Mutating a nanobody against a bacterial response regulator receiver protein

The target is a bacterial response regulator receiver protein, with this sequence: MEKKSILIIDDDPLTCTVIKNHLRNSMYTSTCLRKGTTASELLFRTPDDFSLIFLDRVLPDIDSSALLKSLKTHPTLRAIPVIMITANAEKSEKINAFQNGIYDLLMKPLDKKLLLLVIKRALEDSRNLVLC

The binder is a nanobody, numbered sequentially along its chain, and it starts as: QVQLAETGGGLVQPGGARTLSCAASESISDIYLMGWYRQAPGKPRELVAEILTNWRKRYGDSLKGRFTISRDNAANTVNLQMNNLAPEDTALYYCNARDVSEEKLEEYWGQGTQVTVSS

Folding the sequences together gives this model.
Amino acid sequence: MEKKSILIIDDDPLTCTVIKNHLRNSMYTSTCLRKGTTASELLFRTPDDFSLIFLDRVLPDIDSSALLKSLKTHPTLRAIPVIMITANAEKSEKINAFQNGIYDLLMKPLDKKLLLLVIKRALEDSRNLVLC
Amino acid sequence: QVQLAETGGGLVQPGGARTLSCAASESISDIYLMGWYRQAPGKPRELVAEILTNWRKRYGDSLKGRFTISRDNAANTVNLQMNNLAPEDTALYYCNARDVSEEKLEEYWGQGTQVTVSS
Repeated sequence: MEKKSILIIDDDPLTCTVIKNHLRNSMYTSTCLRKGTTASELLFRTPDDFSLIFLDRVLPDIDSSALLKSLKTHPTLRAIPVIMITANAEKSEKINAFQNGIYDLLMKPLDKKLLLLVIKRALEDSRNLVLC
Repeated sequence: QVQLAETGGGLVQPGGARTLSCAASESISDIYLMGWYRQAPGKPRELVAEILTNWRKRYGDSLKGRFTISRDNAANTVNLQMNNLAPEDTALYYCNARDVSEEKLEEYWGQGTQVTVSS
């Protein structure tokens, strides 16, 4: 039984633990990476592995906006919904993130019900977008 | 470090079947991807089958549905069922694992098990 696979790009191990706990007993699996460069390597090597990406706004090694732009210019990866995760963001930063192509933005701490709802919506909407 | 051990190789008649098993030194439920590659003499190594932790399976293009990969979490093995074997399937079959940790990506190979199809 195949599950949808989610990539989590966040250098904070607590974020990974929280999301994995929220996804326990769900129809999703998840993989956590702490660095944007490692995530880029995995995504570009096997671009069809993941159905959804959680991306922390701040990464230790690369600019998350630059990573997002590289994904959205790739013919396969651009179809993967990206949900940005942040502890804090000003209105202008939220607007800029949406203009750069994120599907949604979630504030830490991550609520289980909201997380599962946003995942479900993102996967449903990305299926409809691919059909267009 | 992940260590991989293949079993199940040997001589088989054309049209026959065989199951290869790959045991891993770590729990296979924690390994991002495991699979099988093969290499015949004078040819490049090619993908046979792979299975991800989300149970997604991928197969090499030329296998015509004759091969099936499965994961046995209880036995901690990844198995390759090969049916309707032909001489062109003669090769050294390698188990492969790709481990994805939060810090890095790593790839591991077994030593291989020979499958020989002859008449």

All structures and binding effects here are model predictions, and experiments might show something different.

Round 1 makes Y32I, E102Q and E107D in the starting design, our first parent, and the modelled interaction gets much weaker. In the parent, Y32 in CDR1 rests against the target's L42 and F50 and hydrogen bonds to its D49. In CDR3, E102 and E107 form salt bridges with the target's R34 and R45. Isoleucine has no hydrogen-bonding side chain and glutamine has no charge, while aspartate keeps the charge on a shorter arm. The variant has no reliable pose, so those lost polar contacts are only a plausible explanation.

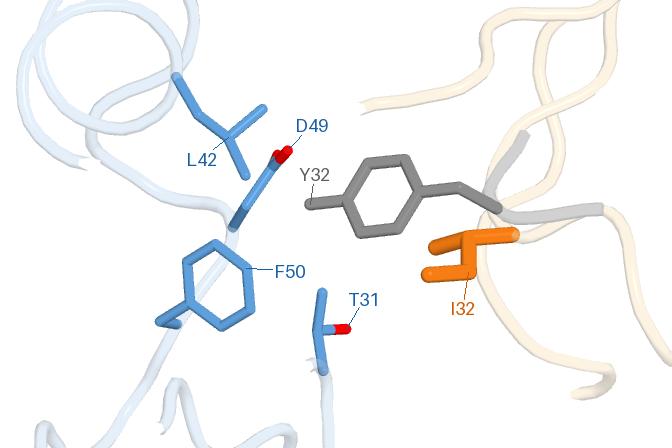
Y32I laid onto the parent's pose near the target's T31, L42, D49 and F50, with the old side chain in gray, the new one in orange and target residues in blue. Dashes in these pictures mark polar contacts in a single prediction; only those that persist from model to model count as bonds in the text.

Round 2 tries N54L, R98Y and K104H, a set strongly disfavored by the calculation. The parent's N54, in CDR2, lies against the target's K3, S5 and T29, and both its backbone and its side chain hydrogen bond to the backbone of K3. Leucine is similar in size but cannot make the side-chain bond. In CDR3, R98Y removes a positive charge close to the target's R45, which ought to ease repulsion, and K104 only grazes the target's T38. The model cannot place this variant with confidence, and any benefit at 98 would be hidden by the other changes.

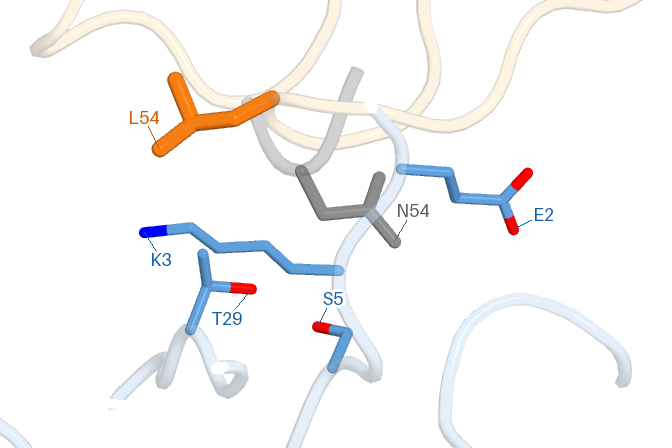
N54L laid onto the parent's pose, beside the target's E2, K3, S5 and T29.

Round 3 combines Y32H, N54G and L105R, which together are expected to hurt. Histidine keeps a ring and a hydrogen-bonding group at 32, but glycine strips away the side chain at 54. The parent's L105, in CDR3, lies on a target helix against T38, E41 and L42. An arginine there might pair with E41, but it would also bring positive charge near R45. No dependable pose emerges to say which change matters.

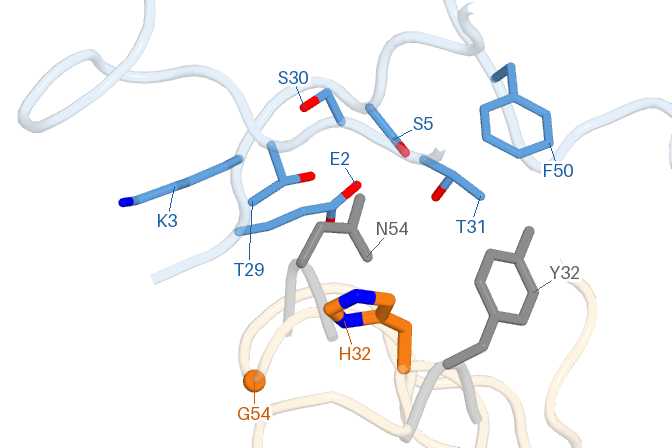
Y32H and N54G laid onto the parent's pose, with the target's E2, K3, S5, T29, S30, T31 and F50.

With L52W, E102A and E107D in round 4, the modelled interface deteriorates sharply. L52, in CDR2, only brushes the target's D49, and tryptophan needs far more room. The parent's E102 touches the target's C32 and holds R34 through a backbone hydrogen bond as well as the salt bridge. Alanine could keep the backbone bond but gives up the charge pairing. Crowding or lost charge could explain the result, though there is no trustworthy pose to check.

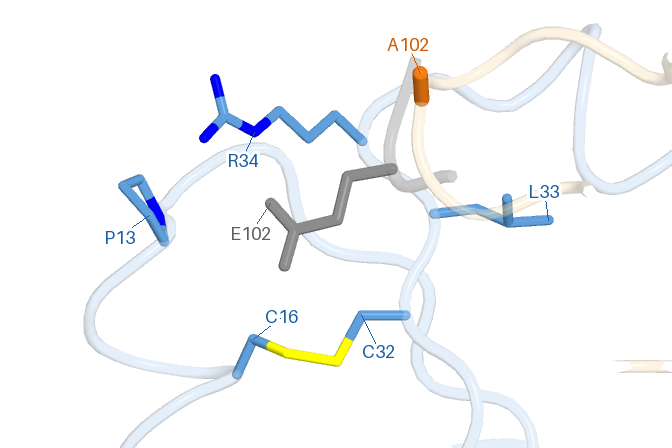
E102A laid onto the parent's pose, near the target's P13, C16, C32, L33 and R34.

Round 5 changes CDR3 with R98Y, E103G and L105N, and the predicted binding is far weaker. Glycine removes the salt bridge between the binder's E103 and the target's R34 and probably loosens the loop. Asparagine puts a polar group where leucine covered the target's L42. Tyrosine at 98 again removes the like charge near R45, and again comes with changes that obscure its effect. The pose is uncertain, and the starting design remains the parent.

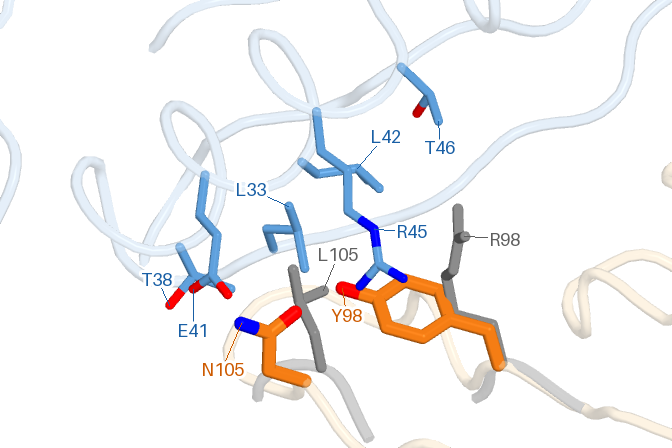
L105N and R98Y laid onto the parent's pose, with the target's L33, T38, E41, L42, R45 and T46.

Round 6 brings together Y32H, E103D and E107D, and the modelled interaction gets stronger. H32 keeps the hydrogen bond to the target's D49 and sits against D49 and F50, though it no longer reaches L42. D103 trades the salt bridge with R34 for a close fit against the target's L33, R34 and K35, hydrogen bonding to the backbone of the latter two and, through its own backbone, to T38. D107 still pairs with R45.

The neighbours shift too. The binder's L52 settles onto D49, L105 moves from T38 toward R45, R98 stops pressing on R45, and E102 lets go of C32. Shorter side chains that keep their polar chemistry may seat the loops better, but no single mutation can take the credit. Y32H and E107D both appeared in disfavored sets earlier, which shows how little a group result says about each member. This variant becomes the parent.

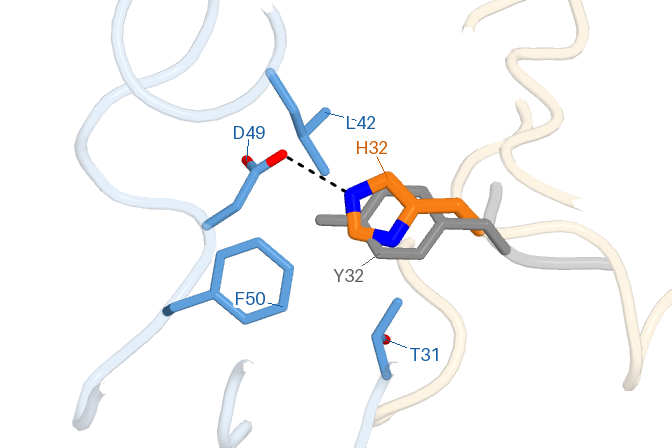
Y32H beside the target's T31, L42, D49 and F50.

Round 7 makes R56K alone, and it is expected to help. Like arginine, lysine at this CDR2 position touches the target's E2, forms a salt bridge with D48 and hydrogen bonds to the D48 backbone. Only the packing against D48 goes away. Either positive side chain suits these acidic residues, and the contacts do not explain why lysine does better. K56 is carried forward.

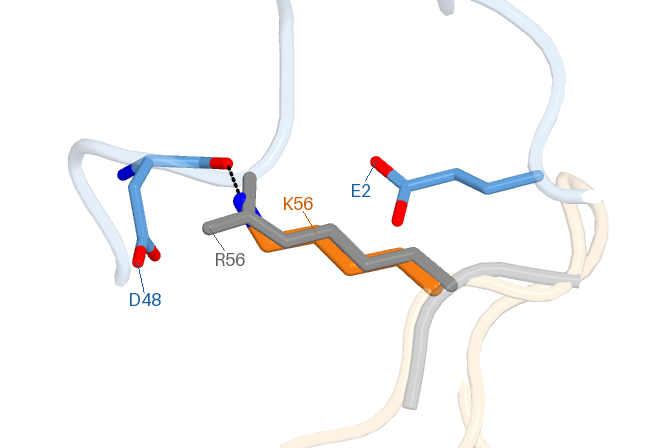
R56K with the target's E2 and D48.

Round 8 tests L52Q, R58H and K104Y, and the calculation disfavors them heavily. The parent's R58, in CDR2, forms salt bridges with the target's D48 and D49, adjacent acids in a loop. Histidine is shorter and mostly neutral, so it is a poor substitute. Glutamine also makes position 52 polar where leucine leans on D49, and tyrosine adds bulk at 104, which hardly meets the target. No convincing pose is found.

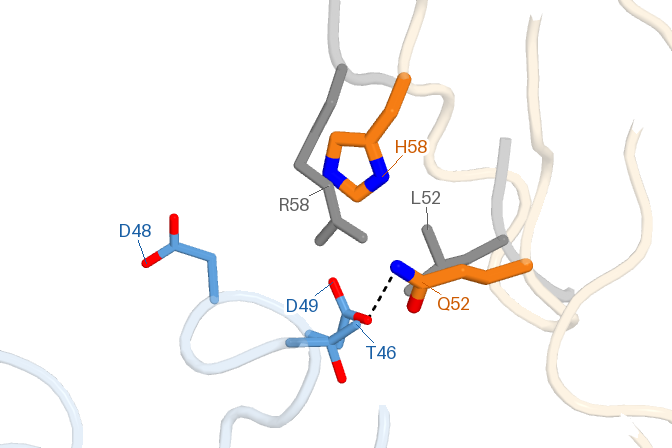
R58H and L52Q near the target's T46, D48 and D49.

In round 9, R58I, V100F and D107E make the modelled interface deteriorate badly. Isoleucine cannot pair with the target's D48 and D49. V100, in CDR3, sits against the target's L42, where a phenylalanine ring may not fit. D107E restores a glutamate that paired with R45 in the starting design, so it seems the least disruptive change, though with the pose unresolved that is an inference.

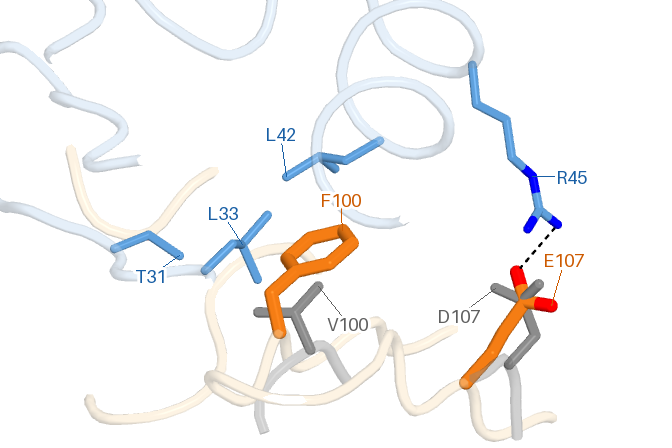
V100F and D107E with the target's T31, L33, L42 and R45.

The mutations of round 10 are W55E, R58H and L105T, and they are expected to hurt a great deal. W55, in CDR2, makes only glancing contact with the target's M1 and E2, but glutamate would put a negative charge near E2. Histidine again takes away the arginine at 58, and threonine offers less nonpolar surface than leucine to the target's E41, L42 and R45. The model settles on no clear pose, so the effects cannot be separated.

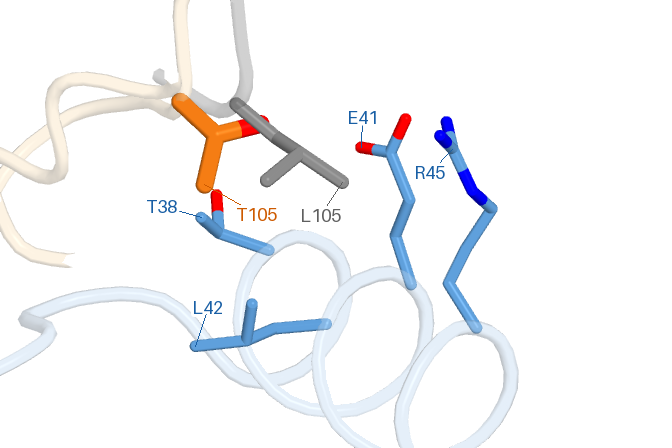
L105T next to the target's T38, E41, L42 and R45.

Round 11 makes R58N by itself, and the modelled interaction becomes much weaker. Asparagine can donate hydrogen bonds, but it is short and neutral, and it cannot replace the salt bridges to the target's D48 and D49. This one change is enough to lose a reliable pose, so losing the arginine could also account for rounds 8 to 10.

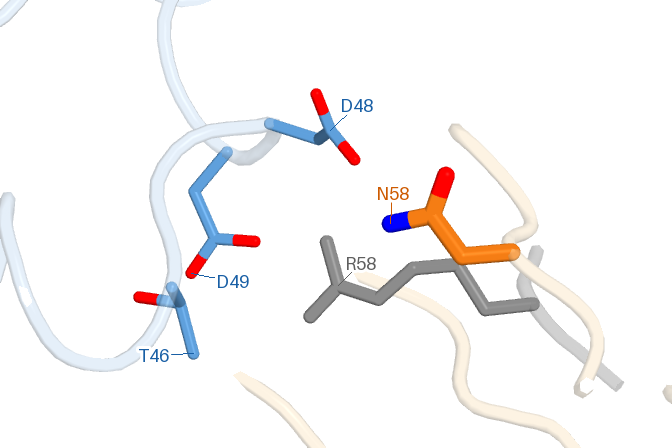
R58N near the target's T46, D48 and D49.

Round 12 tries R58M, which is also strongly disfavored by the calculation. Methionine has much of arginine's length and flexibility without its charged tip, and the pose is again undefined. Neither a polar side chain nor a long one is enough, which suggests that the target's D48 and D49 need a positive charge within reach.

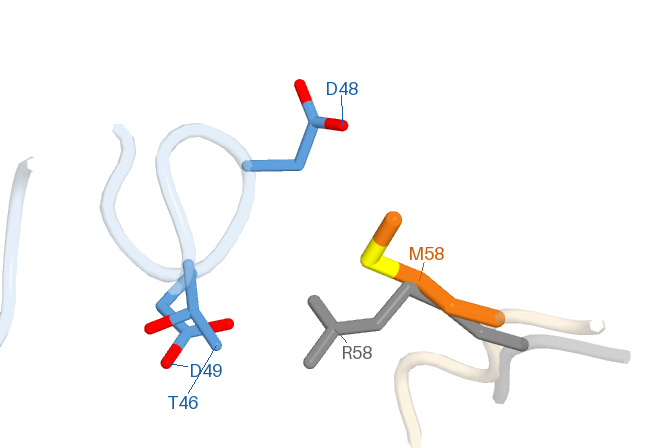
R58M near the target's T46, D48 and D49.

Round 13 introduces N54T, K56G and D103S, and the modelled interface deteriorates severely. Threonine is polar but shorter and branched, so it may miss the hydrogen bond that N54 makes to the target's K3 backbone. Glycine gives up the hold of K56 on E2 and D48. Serine lacks the carboxylate that D103 sets against the backbone of the target's R34 and K35. All are plausible costs, and there is no firm pose to rank them by.

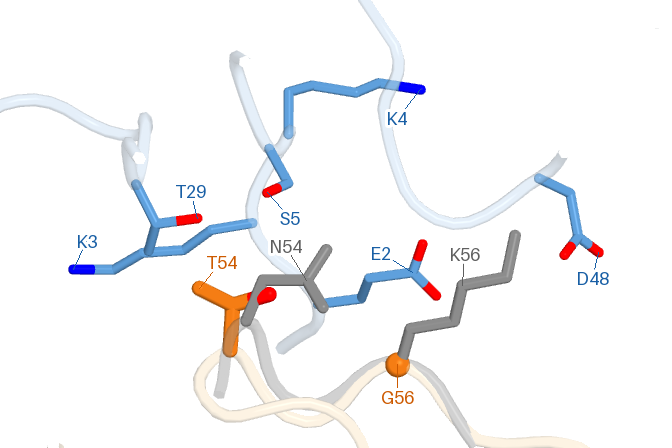
N54T and K56G laid onto the parent's pose, with the target's E2, K3, K4, S5, T29 and D48.

Round 14 takes L52Q on its own, and the predicted binding weakens greatly, with no dependable pose. Leucine's packing against the target's D49 looks too modest to explain so large an effect. It may also support the neighbouring binder side chains that engage D49, in a way that a flexible, polar glutamine cannot.

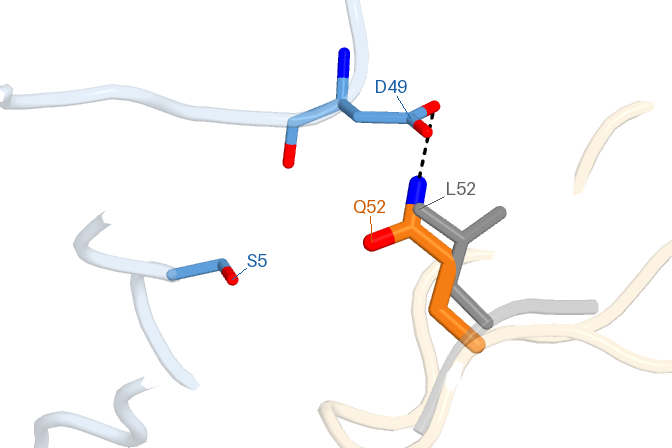
L52Q with the target's S5 and D49.

Round 15 makes T53N, S101T and L105I, a set favored by the calculation. Position 53 in CDR2 has no lasting contact with the target before or after. T101 in CDR3 now just reaches the target's C32 and L33, and the binder's E102 regains its contact with C32. I105 keeps E41 and L42 and exchanges R45 for T38. Isoleucine preserves the nonpolar character that arginine, asparagine and threonine reduce, and its branching may suit the helix surface, but the gain belongs to the set. This variant is the new parent.

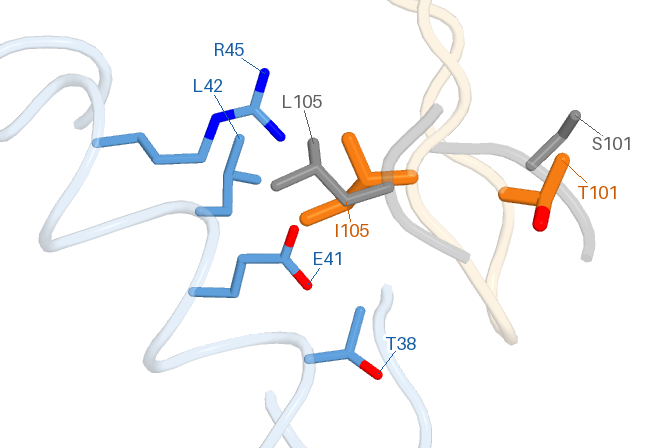
L105I and S101T with the target's T38, E41, L42 and R45.

Round 16 makes N54E, and the modelled interaction gets far weaker. A glutamate might seem a good partner for the target's K3, but asparagine hydrogen bonds to that lysine's backbone. Glutamate is longer, cannot donate a hydrogen bond and would sit near the acidic E2. With no reliable pose this is inference, but it fits the earlier variants with leucine, glycine and threonine, none of which has asparagine's amide.

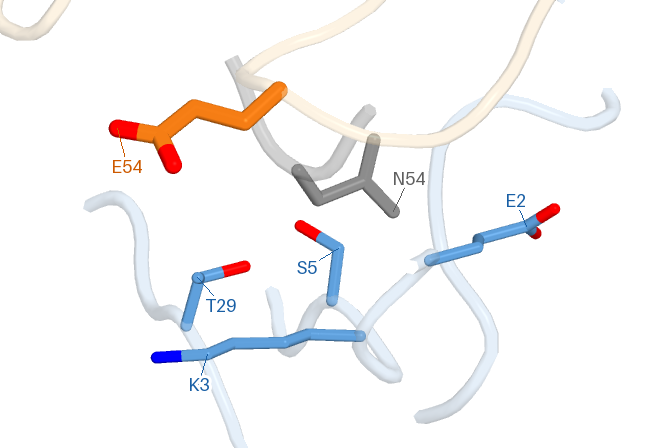
N54E laid onto the parent's pose, beside the target's E2, K3, S5 and T29.

The best design is the round 15 variant, carrying Y32H, T53N, R56K, S101T, E103D, L105I and E107D. The calculation favors it far above the start, although its modelled interface is only moderately confident. Its sequence is: QVQLAETGGGLVQPGGARTLSCAASESISDIHLMGWYRQAPGKPRELVAEILNNWKKRYGDSLKGRFTISRDNAANTVNLQMNNLAPEDTALYYCNARDVTEDKIEDYWGQGTQVTVSS

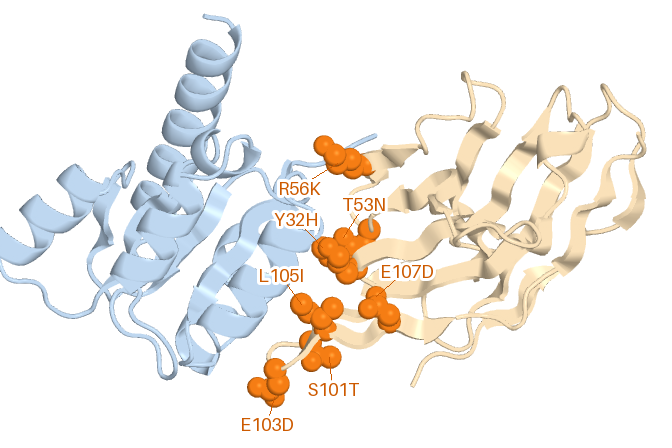
The whole final complex, with the target in pale blue, the binder in pale orange and the side chains that differ from the start as orange spheres.

The predictions favor a binder that meets the target's acidic D48 and D49 with arginine at 58 and lysine at 56, with leucine at 52 and a hydrogen-bonding ring such as histidine at 32 alongside. Asparagine at 54 holds the backbone of the target's K3. Single mutations give the clearest evidence for positions 52, 54, 56 and 58.

In CDR3, where the evidence comes from combined changes, the predictions favor acids facing the target's basic residues: E102 and D103, which both pair with R34 in the final model, and D107 against R45. Compact nonpolar side chains, V100 and I105, cover the target's L42. The binder's R98 hydrogen bonds to T46 but still sits near the like charge of R45, and its role is unsettled. The changes to avoid most are a neutral residue at 58, glutamine at 52 and glutamate at 54. Every favored step keeps the existing charges and makes only modest changes in shape.